The target is a HEAT repeat domain-containing protein from Streptosporangiaceae.

Target sequence: MEVVKDYPDTRFGVALNKTVPIEVLRELARDKDSRVRSMVAPKNKATADILASLADDEDEGIHQQVAGHTNTPTEVVVPLLEDSWEEVRQMARWNLARRGHSIE

Starting binder sequence: MKELYEKLLSKLSGEDREALQRFWKIYERLEKENGGKVPPESMMELRKSFIKSPEVVMAVNALFNEFLDN

All structures and binding outcomes described here were computed, and none was measured.

## Mutant 1: E41F

E41F, placed in the starting design, shifted predicted binding unfavorably. In the binder's third helix, E41 had rested against target F12, close to the like charge of target D9. Phenylalanine removed that charge and touched both F12 and R35, while binder E55 lost its packing on target W94. The local contacts did not explain the decline, and the starting design remained the parent.

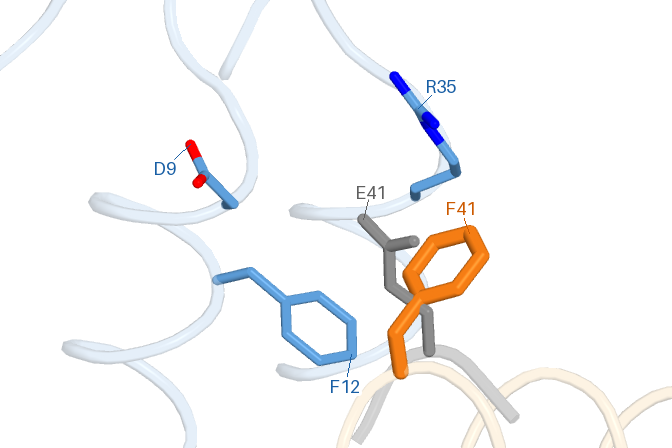
E41F near target D9, F12 and R35, with the old side chain gray, the new one orange and target residues blue. These views use one predicted model apiece and draw its polar contacts as dashes; the description keeps to bonds found in a majority of the models.

## Mutant 2: K52Y and V57H

Relative to the parent, K52Y with V57H made the predicted interaction much weaker. Binder loop position 52 only grazed the target with either side chain. In the fourth helix, V57 had sat against target M91, and histidine reached Q64 and Q65 as well. A larger, polar ring may have fitted poorly there, though the pair left the cause uncertain. Neither edit was kept.

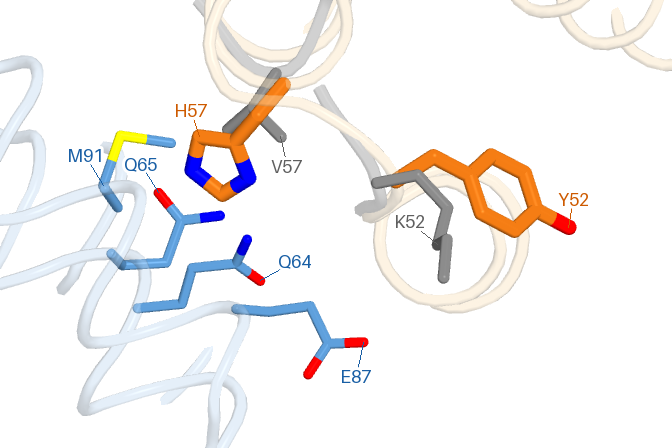
V57H and K52Y with target Q64, Q65, E87 and M91.

## Mutant 3: E41Q and R47S

As for E41Q with R47S, the binder ended up binding worse in the prediction. Q41 only brushed target D9 and F12. R47, in the third helix, had hydrogen-bonded to the backbone of target S38 and lain against P42, whereas the short serine made no lasting contact. Binder M44 also lost touch with target R35, and binder I51 lost its backbone hydrogen bond to target Q64. Losing arginine's reach was a plausible cause, and the parent stood.

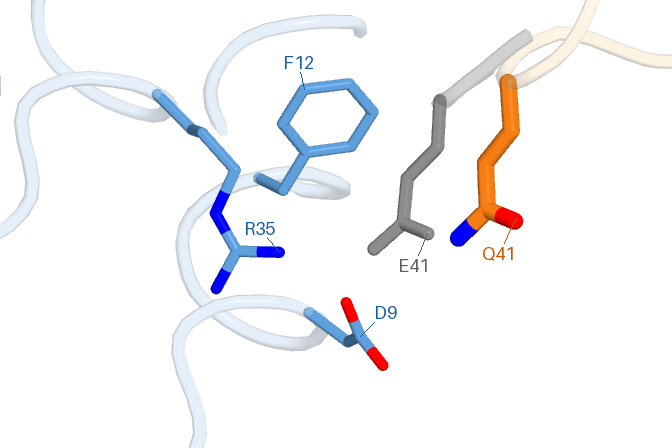
E41Q with target D9, F12 and R35.

## Mutant 4: E41W and K48R

For E41W with K48R, the call on predicted binding was flat. Tryptophan left target F12 for V3, Y7 and R35. Binder K48 had skimmed target S38, and arginine formed a salt bridge with target D59. These new contacts brought no clear net benefit, so the parent was retained.

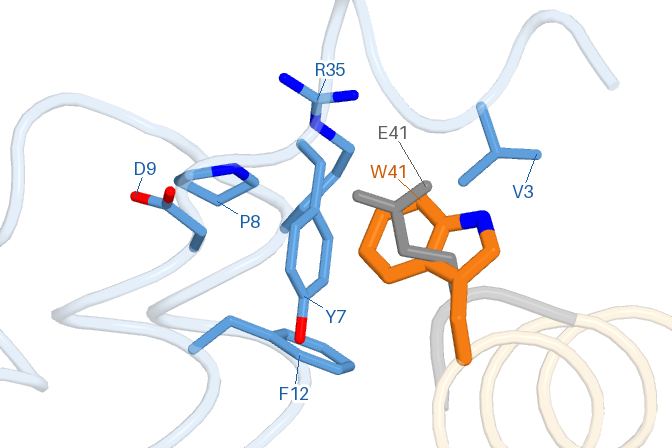
E41W with target V3, Y7, P8, D9, F12 and R35.

## Mutant 5: M44Y and E55L

With M44Y and E55L, binding was expected to decrease relative to the parent. M44, in the third helix, had nestled against target F12, R35 and M39, and tyrosine exchanged R35 for S38. In the fourth helix, leucine still touched target W94 but could not make glutamate's hydrogen bond to it. Binder E41 and E45 picked up contacts with target Y7, while the I51 bond to Q64 disappeared. The lost hydrogen bonds may have outweighed the gains, and both edits were dropped.

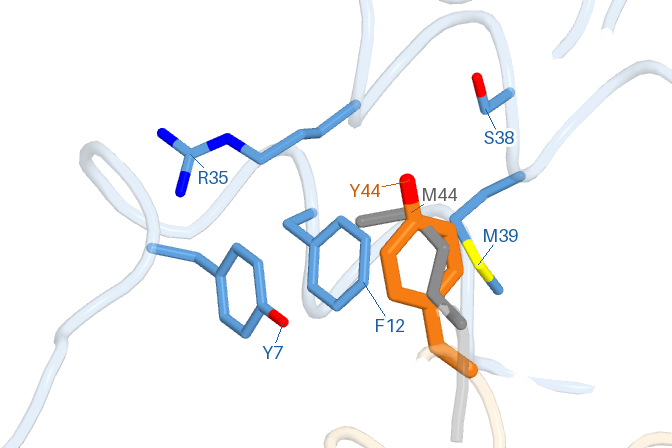
M44Y with target Y7, F12, R35, S38 and M39.

## Mutant 6: M44Q

After M44Q, the binder showed a predicted gain in affinity. Glutamine kept methionine's packing on target F12 and M39 and added a hydrogen bond to the backbone of R35. It is similarly slender and flexible but ends in an amide, which probably let it satisfy a polar group without crowding the site. This mutant became the parent.

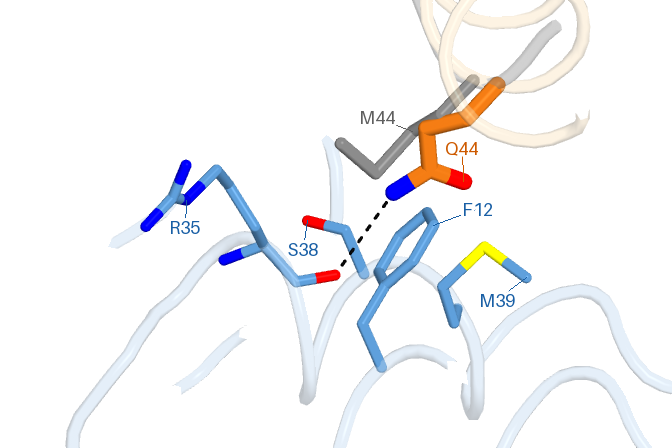
M44Q with target F12, R35, S38 and M39.

## Mutant 7: Q44F and I51P

Q44F and I51P, placed in the new parent, shifted modelled binding very unfavorably. Phenylalanine touched target F12, R35, S38 and M39 but gave up the bond to R35. In the parent's loop, I51 had lain against target W85 and E87 and bonded through its backbone to Q64. Proline, which restricts the backbone and lacks an amide hydrogen, held none of these contacts. A salt bridge from binder K52 to target E87 also vanished. Either edit could have done the damage, and neither was kept.

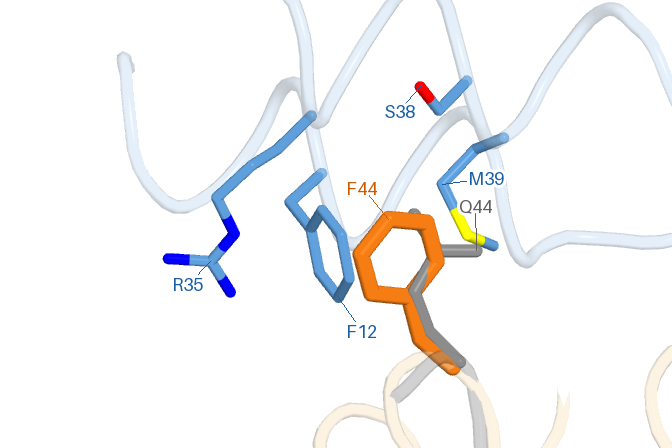
Q44F with target F12, R35, S38 and M39.

## Mutant 8: R47Q and E55L

Relative to the parent, R47Q with E55L made the computed interaction far weaker. The shorter Q47 lost the bond to target S38 and only grazed P42 and Q65, while L55 again touched W94 without a hydrogen bond. The binder loop's links to target Q64 and E87 went too. Removing polar anchors from two helices may have loosened the loop between them. The parent stayed.

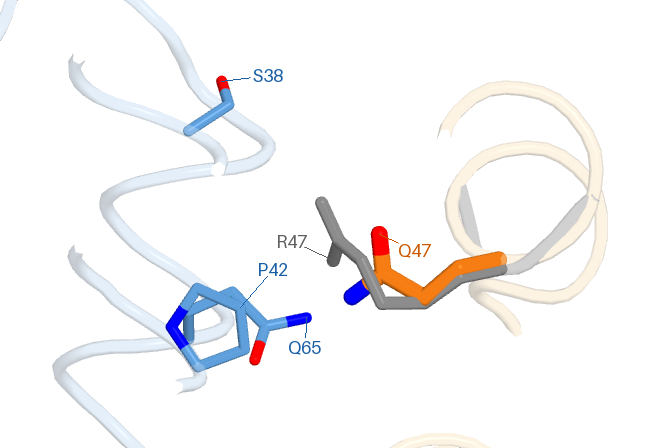
R47Q with target S38, P42 and Q65.

## Mutant 9: V57F

As for V57F, the binder was predicted to bind much worse, and the edit was discarded. Like histidine earlier, phenylalanine extended beyond target M91 to Q64 and Q65. Meanwhile binder Q44 lost its bond to R35, and K52 its salt bridge to E87. Since a nonpolar ring also fared badly, bulk was the likelier problem at position 57.

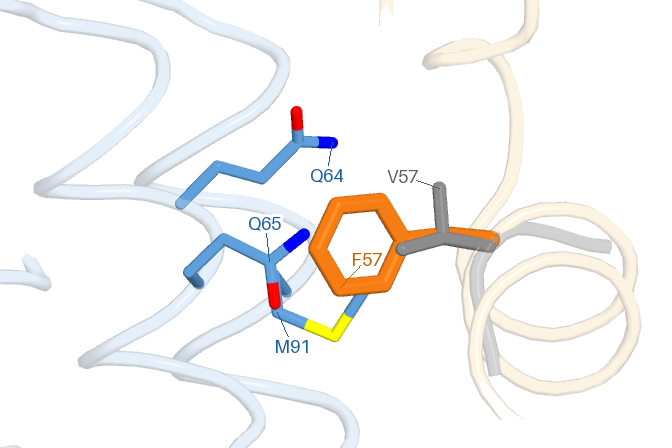
V57F with target Q64, Q65 and M91.

## Mutant 10: E55K

For E55K, the call on predicted binding was sharply down. Lysine still lay against target W94 but made no hydrogen bond to it. Glutamate can accept a bond from the indole NH of tryptophan, which charged lysine cannot. The binder's polar links to target R35, Q64 and E87 were also lost, suggesting that E55 helped seat the wider interface. The parent kept E55.

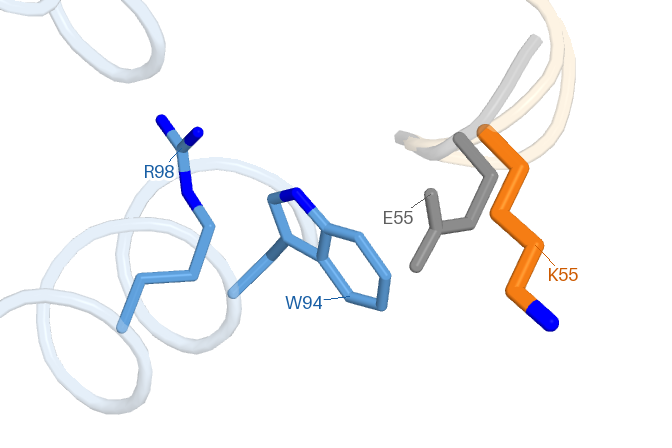
E55K with target W94 and R98.

## Mutant 11: D69N

With D69N, binding was expected to stay about level with the parent. Near the end of the binder's fourth helix, asparagine retained a backbone hydrogen bond to target K18 but lost aspartate's packing against it. The negative charge apparently mattered little. The edit was not carried forward.

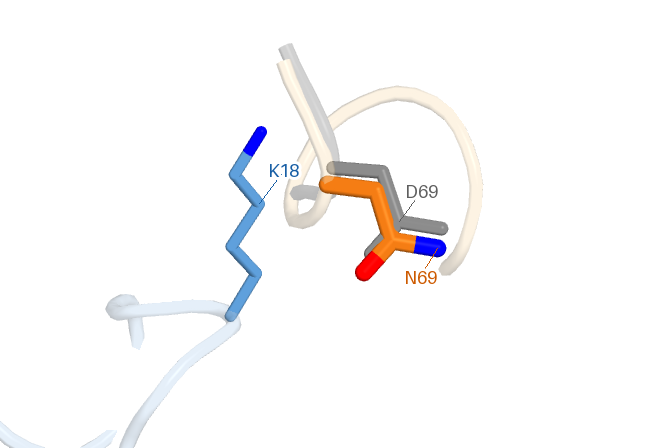
D69N with target K18.

## Mutant 12: Q44F and K48R

After Q44F and K48R, the binder showed a predicted loss in affinity. F44 again traded the hydrogen bond to target R35 for broader packing. R48 only brushed target R35 and D59, without its earlier salt bridge. The result was consistent with a preference for glutamine at 44, although Q44F was not tested alone. The parent was unchanged.

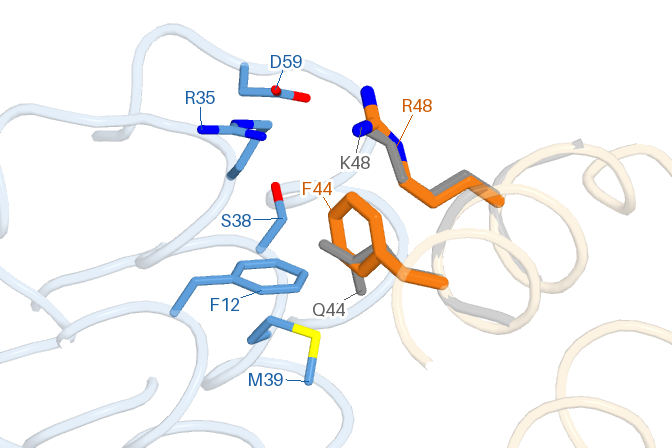
Q44F and K48R with target F12, R35, S38, M39 and D59.

## Mutant 13: R47K and E55Q

R47K and E55Q, placed in the parent, shifted predicted binding very unfavorably and were set aside. The complex could not be modelled reliably, so the new contacts were unknown. Both edits look conservative, but lysine lacks the guanidinium that had bonded to target S38, and glutamine lacks the charge of the glutamate beside target W94. Their effects could not be separated.

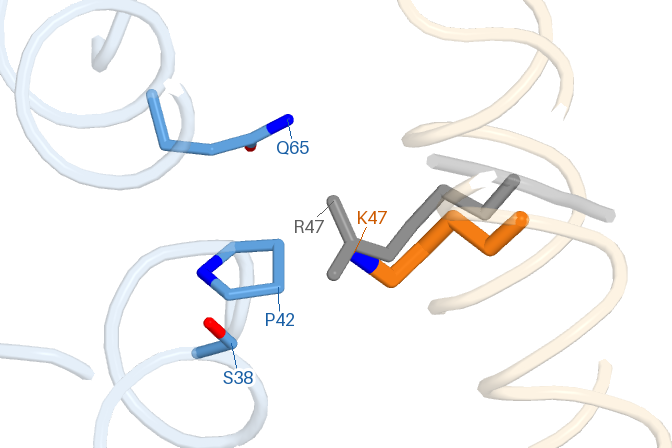
R47K with target S38, P42 and Q65.

## Mutant 14: P40I and L68M

Relative to the parent, P40I with L68M made the predicted interaction stronger. Binder P40 and L68, in the third and fourth helices, had both touched target L16. Isoleucine kept that contact and added M39, while methionine kept it and reached K43. Binder Q44 no longer touched F12. Fuller nonpolar packing around L16 probably helped, though neither edit could be credited alone. Both joined Q44 in the new parent.

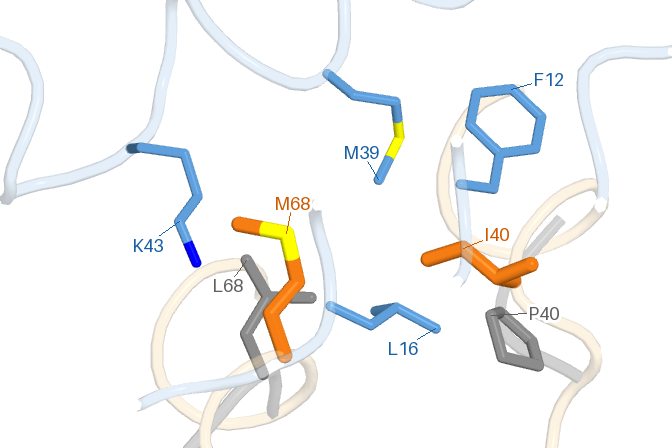
L68M and P40I with target F12, L16, M39 and K43.

## Mutant 15: N61I

As for N61I, the binder ended up binding far worse in the model. N61, in the fourth helix, had hydrogen-bonded to target Q65, which isoleucine could only lean against. Binder V57 and M58 gained packing, while R47 lost its contact with target P42. Leaving the Q65 amide without its partner likely cost more than the packing returned. The edit was rejected.

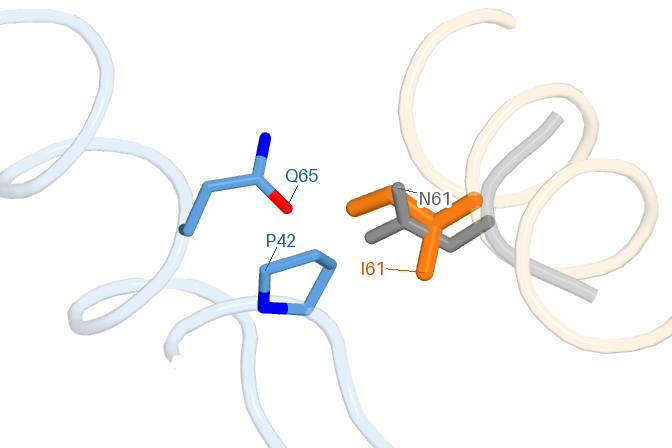
N61I with target P42 and Q65.

## Mutant 16: Q44Y and I51R

For Q44Y with I51R, the call on computed binding was steeply down. Tyrosine touched target R35 and M39 but lost the hydrogen bond to R35 and the contact with S38. R51 preserved the backbone bond to target Q64, yet lost isoleucine's packing on W85 and E87. Both losses could have contributed, and the parent stood.

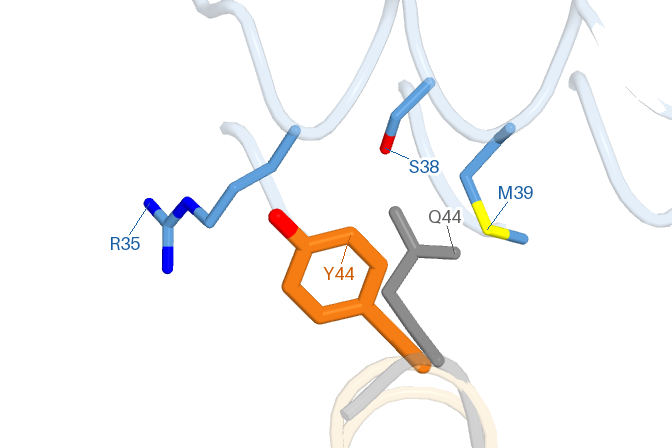
Q44Y with target R35, S38 and M39.

## Mutant 17: E55Y

With E55Y, binding was expected to fall far below the parent's, so the edit was not kept. Tyrosine lay against target W94 without hydrogen-bonding to it, and binder I51 lost contact with target W85. As with leucine and lysine, packing on W94 seemed a poor substitute for glutamate's bond.

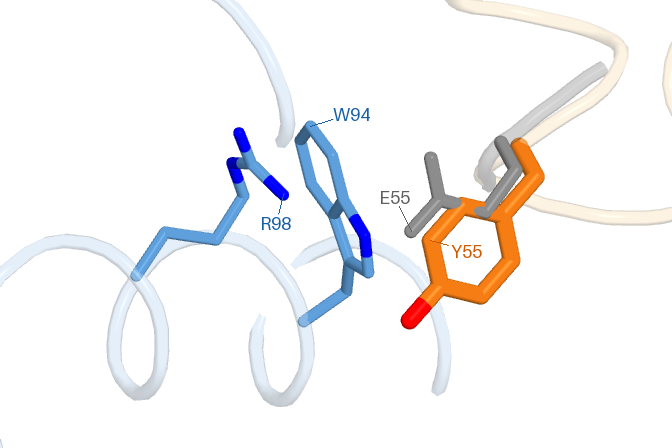
E55Y with target W94 and R98.

## What the target wants

The best design was mutant 14, which carried P40I, M44Q and L68M and was predicted to bind far better than the start, with a confidently modelled interface.

Final binder sequence: MKELYEKLLSKLSGEDREALQRFWKIYERLEKENGGKVPIESMQELRKSFIKSPEVVMAVNALFNEFMDN

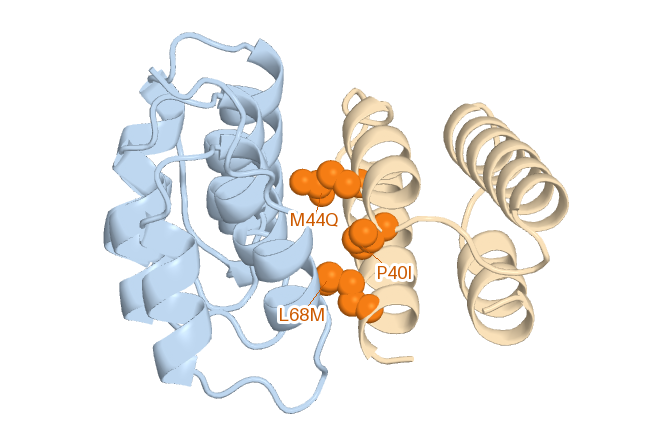
The final complex, with the target pale blue, the binder pale orange and side chains that differ from the start as orange spheres.

The predictions favored precise polar partners amid nonpolar packing. Single edits gave the clearest support to binder Q44 at the backbone of target R35, E55 at target W94, N61 at target Q65, and a small V57 against target M91. Paired edits suggested keeping the long R47 for target S38 and P42, isoleucine at 51 for target W85 and E87, and the nonpolar I40 and M68 around target L16.

Several other contacts were never varied. Binder P54 and M58 packed on target W94, F64 lay against target M39 and P42, and N65 hydrogen-bonded to target P42 and N44.

The predictions argued against rings at binder positions 44, 55 and 57, and against trading hydrogen bonds for extra packing. Mutants that removed the negative charge at 41 or 69 offered no predicted gain.